# A nanobody against the helical face of an SprT domain

The site on this SprT domain-containing protein from Bacteroidota posed a problem of mixed chemistry. Its mostly helical surface set prolines, tyrosines and aliphatic side chains among acids, amides and bases. A binder had to cover the nonpolar patches without stripping water from polar groups and leaving them unpaired.

Target sequence: MGDTLKFKHILSKYLPDDFVPYITDLIIQSDVKFKIVAPRRTKLGDFKAKGNESNKSQITINGDLNPYAFLITTLHELAHLYTFNKYKYKVRPHGKEWKREFSILLNPILIHDALPNELKFALEKSIQNLKASSCSDIHLSRVLKKYDPSKRTVSLEELDENTPFTINKKTYLKGKLRRTRYLCKEMSSGKSYLIHALAEVNKLE

Starting nanobody (VHH): EVQLVESGGGLVQAGGSLRLSCVASGITSKNKIRAWYRQPPGNERDWVATIGESFTSVADSVKGRFTVSRDNAKNTLYLQMNSLEPEDTATYYCWDLFAQIWGQGTLVTVSS

A model of the two together, with the target as the first chain:
Amino acid sequence: MGDTLKFKHILSKYLPDDFVPYITDLIIQSDVKFKIVAPRRTKLGDFKAKGNESNKSQITINGDLNPYAFLITTLHELAHLYTFNKYKYKVRPHGKEWKREFSILLNPILIHDALPNELKFALEKSIQNLKASSCSDIHLSRVLKKYDPSKRTVSLEELDENTPFTINKKTYLKGKLRRTRYLCKEMSSGKSYLIHALAEVNKLE
Amino acid sequence: EVQLVESGGGLVQAGGSLRLSCVASGITSKNKIRAWYRQPPGNERDWVATIGESFTSVADSVKGRFTVSRDNAKNTLYLQMNSLEPEDTATYYCWDLFAQIWGQGTLVTVSS
Repeated sequence: MGDTLKFKHILSKYLPDDFVPYITDLIIQSDVKFKIVAPRRTKLGDFKAKGNESNKSQITINGDLNPYAFLITTLHELAHLYTFNKYKYKVRPHGKEWKREFSILLNPILIHDALPNELKFALEKSIQNLKASSCSDIHLSRVLKKYDPSKRTVSLEELDENTPFTINKKTYLKGKLRRTRYLCKEMSSGKSYLIHALAEVNKLE
Repeated sequence: EVQLVESGGGLVQAGGSLRLSCVASGITSKNKIRAWYRQPPGNERDWVATIGESFTSVADSVKGRFTVSRDNAKNTLYLQMNSLEPEDTATYYCWDLFAQIWGQGTLVTVSS
């Protein structure tokens, strides 16, 4: 079990500790090529089915995910693997077959004491009503984001008037509200911009 | 080819115990994750328990009453069912996650 111990050690950096044994067993048993990769902007994880150019299917997961997002994204891609192993290309990627495989993979973790109750409820609801992945379920995505590391980002509307903030390395001073946007002055240029009240900004202190 | 054969079902009175077995045969040395499901009469299959190499998990409805275990030398999965209730009446199925196959099932009837 040398490979199992090494894999558990690696995964312990990315998953809640209580779920490392389960995910390790799933990955080793499936014989999938599993990679943790640099963050991608368009996807949190990816499944590539084996084919003519490769004898192994591949799963890649973004390395910057919080532990619960990493867990759920990994199970999402494993559901694609098991769906492909059984049905190949005969079914829709997120159809009833994928949903059933995802539900099967979730059973052991949904009742685990280490899974936060709010996340358990969000997952159960997502399974009942959606064809979608975890990243397309708005409620599930919001709950998962709560486990991101602390960050300085807030909605622009939460700042007081005349509070400095940054977006994309540019510094602004918050001005008055105009309907759904605040009139903000960019400090370096002196130019004014209308910025949406719900825009995520970094507060300067 | 993996085959799963369940046994140990039968008629038992409420409060009683049964031990189910699931013997696997075939080329499955990598098949570490197995599960028990049950199908009550007229209902869908419900998850009962899962066991892997280093973890076990049981459904809330049977927690404290049912225990899943395995004997790797015999390639056998067990479900120890204690304090049985009429609601536990079902056909119990063994599932192998890697092979994605079911056994034929064994019927458990719990009388009041």

All structures and binding effects were predicted by computation, and none was measured. Residues are numbered sequentially along each chain, without an antibody numbering scheme. Each trial was made on the current lead, initially the starting nanobody, and compared with it.

## CDR2 along the target's Tyr22, Asp25 and Pro108

Trial 1, Phe55→Leu in CDR2, greatly reduced predicted binding. The phenylalanine had rested against target Tyr22 and Asp25, whereas the leucine variant could not be placed reliably on the target. Leucine is also hydrophobic, so the flat shape or longer reach of the ring may have been what mattered.

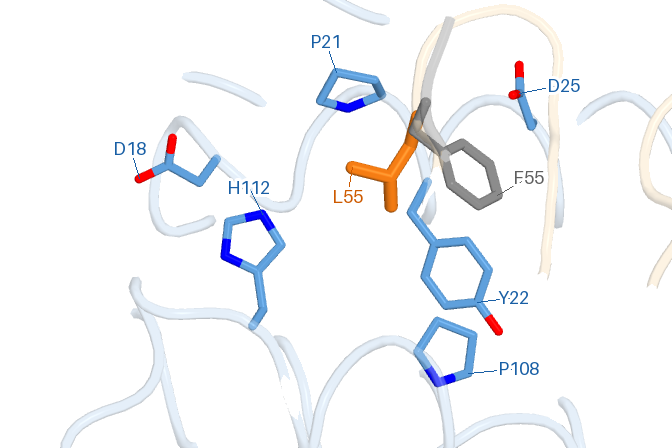
Phe55→Leu near target Pro21, Tyr22 and Asp25, with the old side chain in gray, the new one in orange and target residues in blue. Each close-up shows one of several predicted models, with close polar atoms joined by dashes; some don't hold up in repeat predictions, and the text doesn't count them.

In trial 2, Val58→Thr left predicted binding essentially unchanged, and the swap was not kept. These similarly shaped side chains both only grazed target Ile111, which probably gave the added hydroxyl little to influence.

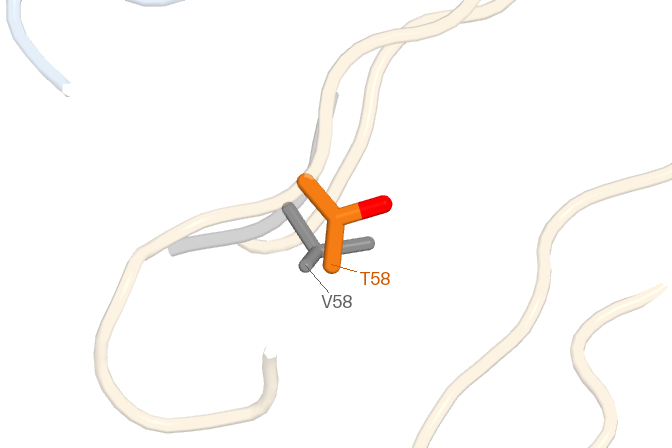
Val58→Thr, with no target residue close enough to be drawn.

Trial 3 made Phe55→Lys, and predicted affinity was far lower. No dependable arrangement of the complex emerged. A flexible, charged chain was presumably a poor substitute for a ring against target Tyr22, even with the target's acidic Asp25 nearby.

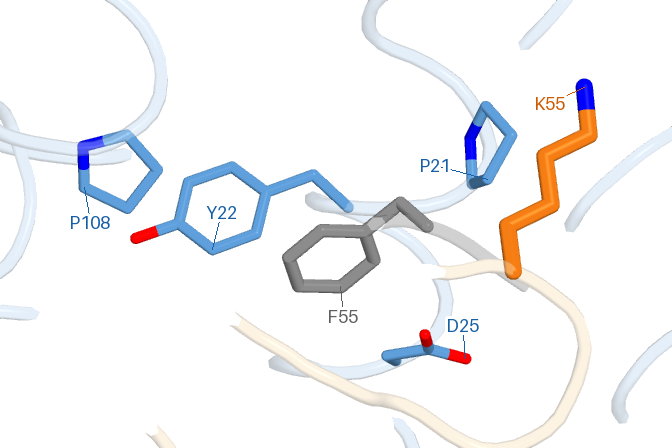
Phe55→Lys beside target Pro21, Tyr22, Asp25 and Pro108.

Thr50→Phe, in trial 4, was predicted to destabilize the complex. Both residues lay against target Pro108, but with the ring present, binder Ser57 lost its packing on that proline and its hydrogen bond to the proline's backbone. The added bulk seemed to shift CDR2, and new contacts from binder Ser54 to target Pro21 and Asp25, and from binder Phe55 to target His112, did not compensate.

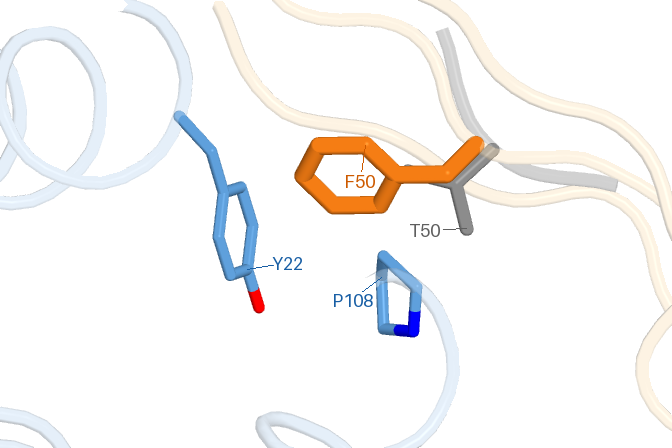
Thr50→Phe with target Tyr22 and Pro108.

For Gly52→Ala in trial 5, the predicted effect was about neutral. Glycine had only brushed target Asp25, while alanine packed against it, and binder Phe55 gained contact with target His112. There was apparently room for a methyl group but no clear benefit, so glycine stayed.

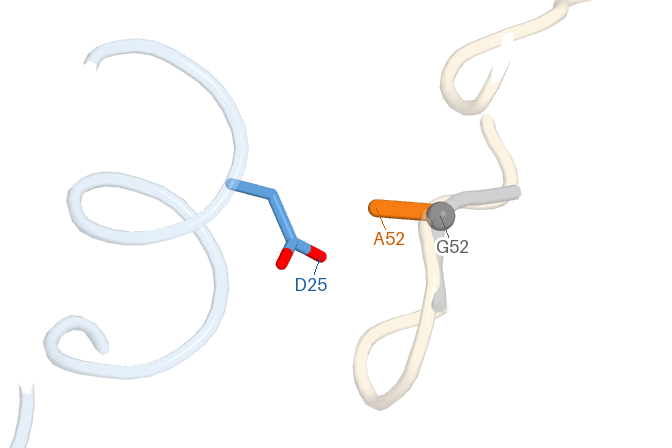
Gly52→Ala next to target Asp25.

Trial 6 introduced Ser57→His, which sharply reduced predicted binding. Serine had sat against target Pro108 and hydrogen-bonded to its backbone, but the variant had no well-defined binding mode. An imidazole ring may have been too large for such a close approach.

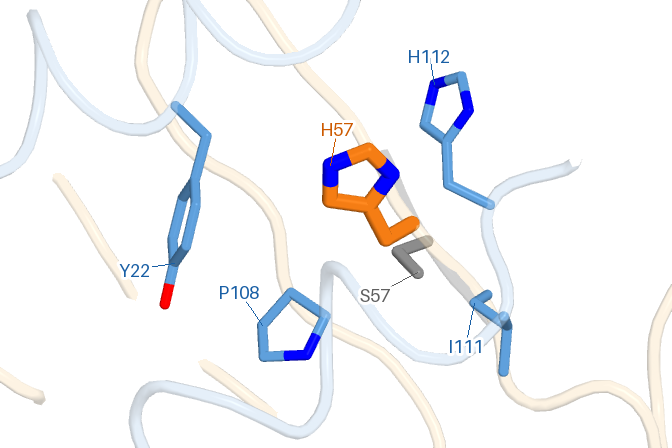
Ser57→His among target Tyr22, Pro108, Ile111 and His112.

## CDR3 between the target's Gln29 and Tyr82

Trial 7, Leu97→Gln in CDR3, improved predicted binding and became the current lead. Leucine had touched target Tyr82 and Leu105, and glutamine kept only the tyrosine contact. Elsewhere, binder Lys32 gained packing on target Gln29, while binder Asp60 lost its salt bridge to target Lys120. These contacts did not readily explain the gain, though a neutral amide may have better suited a spot bordered by target Gln29 and Glu101.

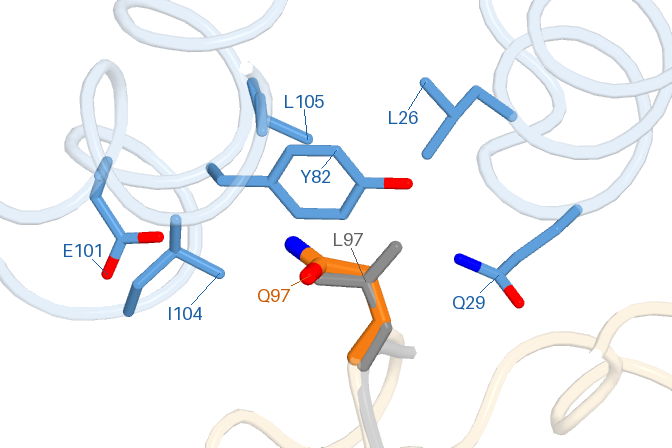
Leu97→Gln with target Gln29, Tyr82, Glu101 and Leu105.

With Phe98→Lys in trial 8, predicted affinity was higher, and the swap joined Gln97 in the current lead. The ring had simply leaned on target Gln29. Lysine preserved that packing and added a hydrogen bond to the same residue's backbone, a plausible benefit of a hydrocarbon stem with a polar tip. Target Asp25 also gained contact with binder Lys32 and lost it with binder Phe55.

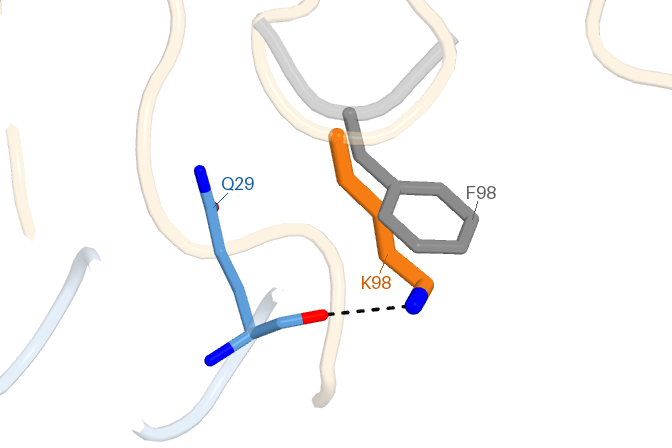
Phe98→Lys beside target Gln29.

## CDR1 and CDR2 around the helix bearing target Asp25

Trial 9 combined Thr50→Met/Phe55→Trp/Ser57→Arg, and the predicted effect was strongly negative. In the current lead, Thr50 and Ser57 met target Pro108, while Phe55 covered target Pro21 and Tyr22. With all three enlarged, the nanobody found no convincing position. Crowding was a reasonable suspect, but no single swap could be blamed.

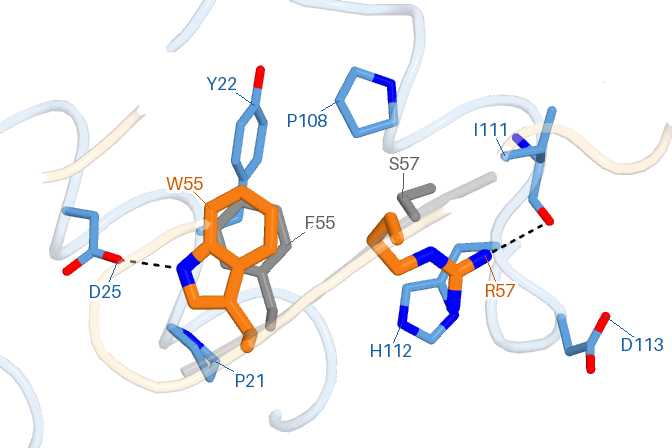
Phe55→Trp and Ser57→Arg near target Pro21, Tyr22, Pro108 and His112.

Trial 10 combined Lys32→Arg/Ile33→Val/Gly52→Thr and was predicted to stabilize the complex, so all three swaps were carried forward. In CDR1, Lys32 had contacted target Asp25, Ile28 and Gln29, whereas arginine merely skimmed Gln29. Binder Val33 retained isoleucine's packing on target Leu26 and Gln29 and its backbone hydrogen bond to the latter, but gave up target Tyr22 and Asp25.

In CDR2, Thr52 packed on those two residues and hydrogen-bonded to target Asp25, which glycine had scarcely reached. Binder Ser54 gained side-chain and backbone hydrogen bonds to the same aspartate, binder Glu53 lost its packing there, and binder Asn31 met target Ile28. Better pairing of the carboxylate may have driven the gain, although the swaps were not tested separately.

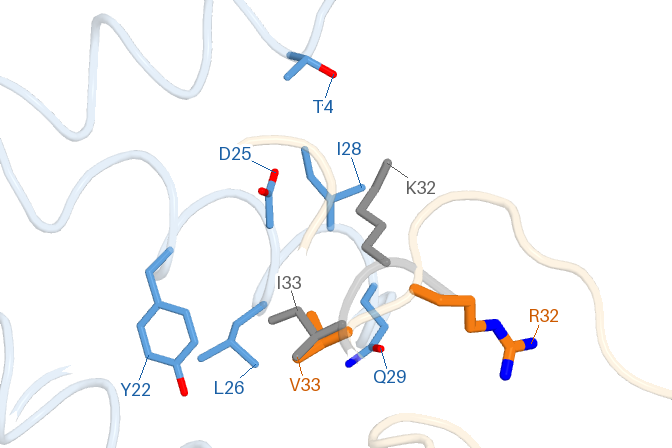
Ile33→Val and Lys32→Arg with target Tyr22, Asp25, Leu26, Ile28 and Gln29.

Ser54→Asp, in trial 11, lowered predicted affinity. Serine had hydrogen-bonded to target Lys8 and Asp25. Aspartate formed a salt bridge with that lysine and touched target Pro21, but the bonds from binder positions 53 and 54 to target Asp25 disappeared. Binder Phe55 and Trp95 also lost packing, while binder Asn31 and Val33 gained contacts. Placing one carboxylate near another probably cost more than the salt bridge returned.

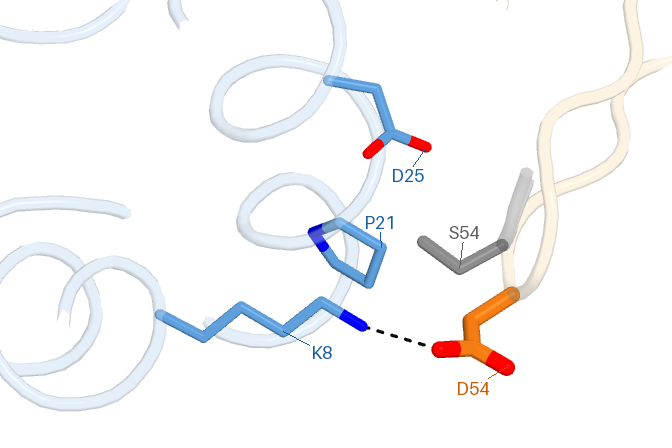
Ser54→Asp among target Lys8, Pro21 and Asp25.

After Arg32→Ser in trial 12, predicted binding was much the same, and the current lead kept arginine. Its glancing contact with target Gln29 gave way to no persistent contact from serine. A backbone hydrogen bond to that glutamine passed from binder Val33 to binder Lys98, and binder Gln100 reached target Lys86. The long side chain at position 32 appeared dispensable.

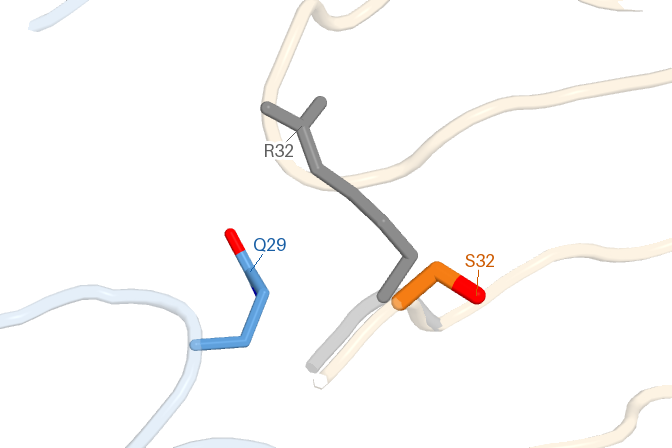
Arg32→Ser near target Gln29.

## The CDR3 and CDR2 sides of the interface

Trial 13 made Gln97→Asp, and predicted affinity was much lower. Glutamine had packed against target Gln29 and Tyr82. Aspartate hydrogen-bonded to both and still lay on the tyrosine, and binder Lys63 gained a salt bridge to target Asp113. However, binder Val33 and Trp95 lost their packing on target Leu26 and Ile104, respectively, and binder Gln100 lost its bond to the backbone of target Tyr82. Partly burying a negative charge near target Glu101 may have outweighed the new bonds.

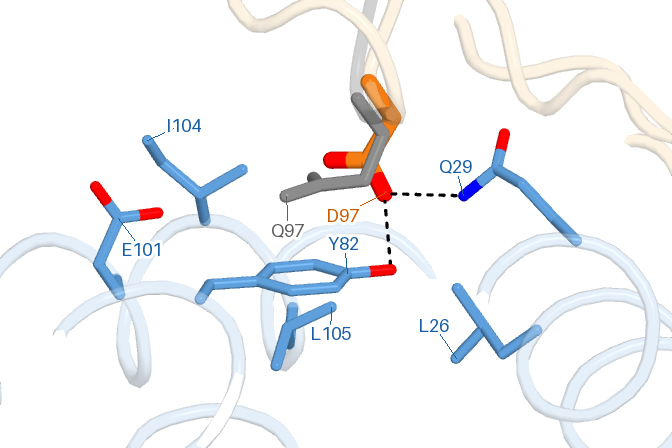
Gln97→Asp with target Leu26, Gln29, Tyr82, Glu101 and Ile104.

In trial 14, Ser57→Gly had no appreciable predicted effect and was not adopted. Serine's hydrogen bond and packing at target Pro108 vanished, while binder Phe55 came into contact with that proline. Set beside the histidine result, this suggested that small size mattered more here than the hydrogen bond.

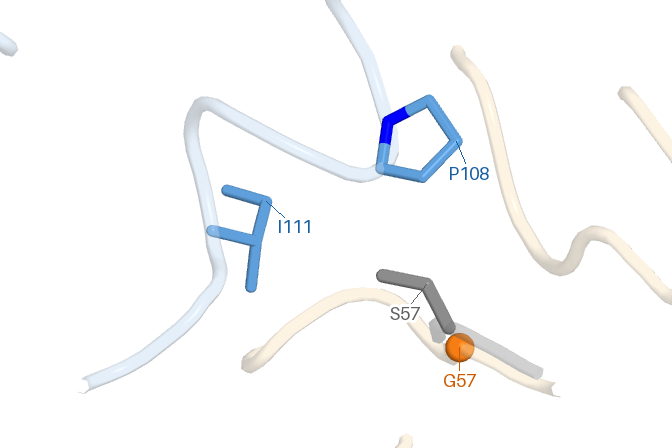
Ser57→Gly beside target Pro108 and Ile111.

Thr52→His, in trial 15, was predicted to destabilize the complex severely. Threonine had fitted against target Tyr22 and Asp25 and hydrogen-bonded to the latter, but the variant's placement was too uncertain to assign contacts. Since glycine, alanine and threonine had all been accommodated, the ring probably exceeded the available space.

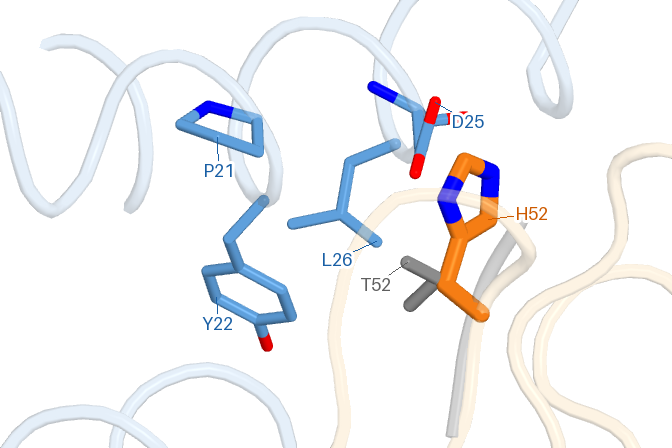
Thr52→His, laid onto the earlier design's pose, with target Pro21, Tyr22, Asp25 and Leu26.

Trial 16, Glu53→Pro, left predicted affinity about level, and glutamate was retained. Its backbone hydrogen bond to target Asp25 was replaced by packing from proline, which has no backbone NH to donate. Binder Asn31 also lost touch with target Ile28. Neither the charge at position 53 nor that single bond seemed essential.

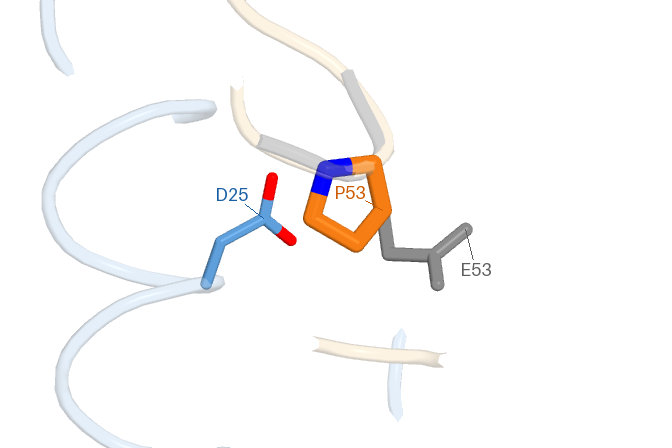
Glu53→Pro next to target Asp25.

With Thr52→Ile/Ser57→Tyr/Gln100→Asn in trial 17, predicted binding was greatly reduced. No trustworthy model of the complex resulted. The swaps removed the hydroxyl facing target Asp25, put a large ring beside target Pro108, and shortened a CDR3 side chain that had hydrogen-bonded to target Glu101 and the backbone of target Tyr82. Any of these could have contributed.

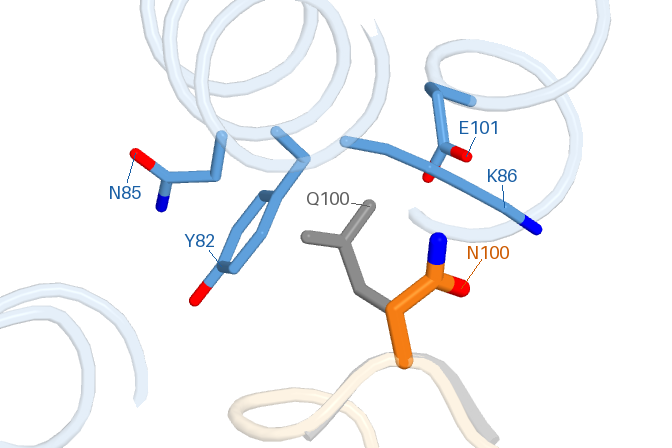
Gln100→Asn, laid onto the earlier design's pose, with target Tyr82, Asn85, Lys86 and Glu101.

Trial 18 brought together Thr52→Arg/Ser57→Tyr/Lys98→Trp, with a large negative predicted effect. The old residues had contacted target Tyr22 and Asp25, Pro108, and Gln29, respectively, and the variant could not be positioned with any certainty. Excess bulk at binder positions 52 and 57 would fit the single histidine swaps, but the effect of tryptophan at 98 remained unresolved.

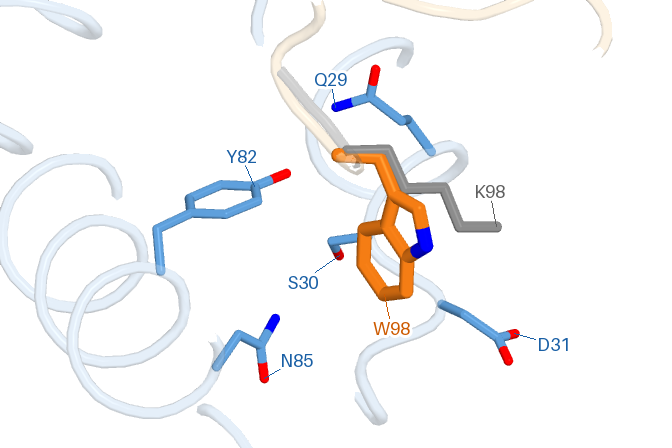
Lys98→Trp, laid onto the earlier design's pose, with target Gln29, Ser30, Asp31 and Tyr82.

## The whole interface

The best design overall came from trial 10 and carried Lys32→Arg/Ile33→Val/Gly52→Thr/Leu97→Gln/Phe98→Lys. Its predicted binding was greatly improved over the start, and its interface was modelled with confidence.

Final nanobody: EVQLVESGGGLVQAGGSLRLSCVASGITSKNRVRAWYRQPPGNERDWVATITESFTSVADSVKGRFTVSRDNAKNTLYLQMNSLEPEDTATYYCWDQKAQIWGQGTLVTVSS

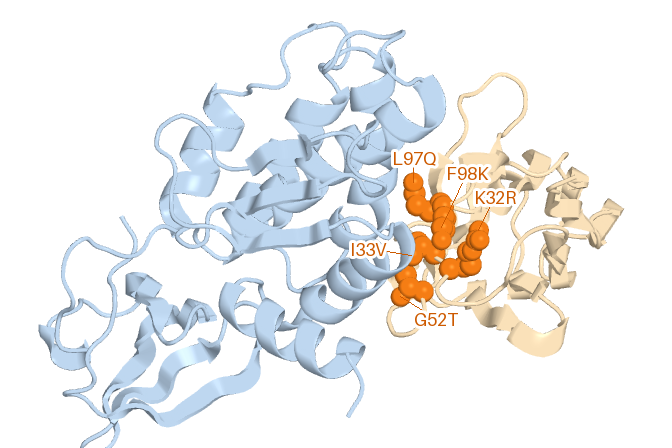
The final complex, with the target in pale blue, the binder in pale orange and side chains that differ from the start as orange spheres.

The predictions favored a compact CDR2 that offered hydrogen bonds to target Asp25, as binder Thr52 and Ser54 did, with phenylalanine at 55 against target Pro21, Tyr22 and His112. Near target Pro108 they favored modest side chains: threonine at binder position 50, and serine or glycine at 57. In CDR1, aliphatic Val33 covered target Leu26 and Gln29. Binder Tyr37, Trp47 and Trp95 met the target stretch from Ile104 to Ile111, although they were never varied.

In CDR3, the predictions favored long polar side chains that could also pack: glutamine at 97 and lysine at 98 around target Gln29, alongside the original Gln100 at target Tyr82 and Glu101. Binder positions 32, 53 and 58 tolerated the swaps tried. The changes to avoid, as modelled, were bulky residues at 50, 52 or 57, loss of the ring at 55, and aspartate at 54 or 97, even where it made a new salt bridge or hydrogen bond.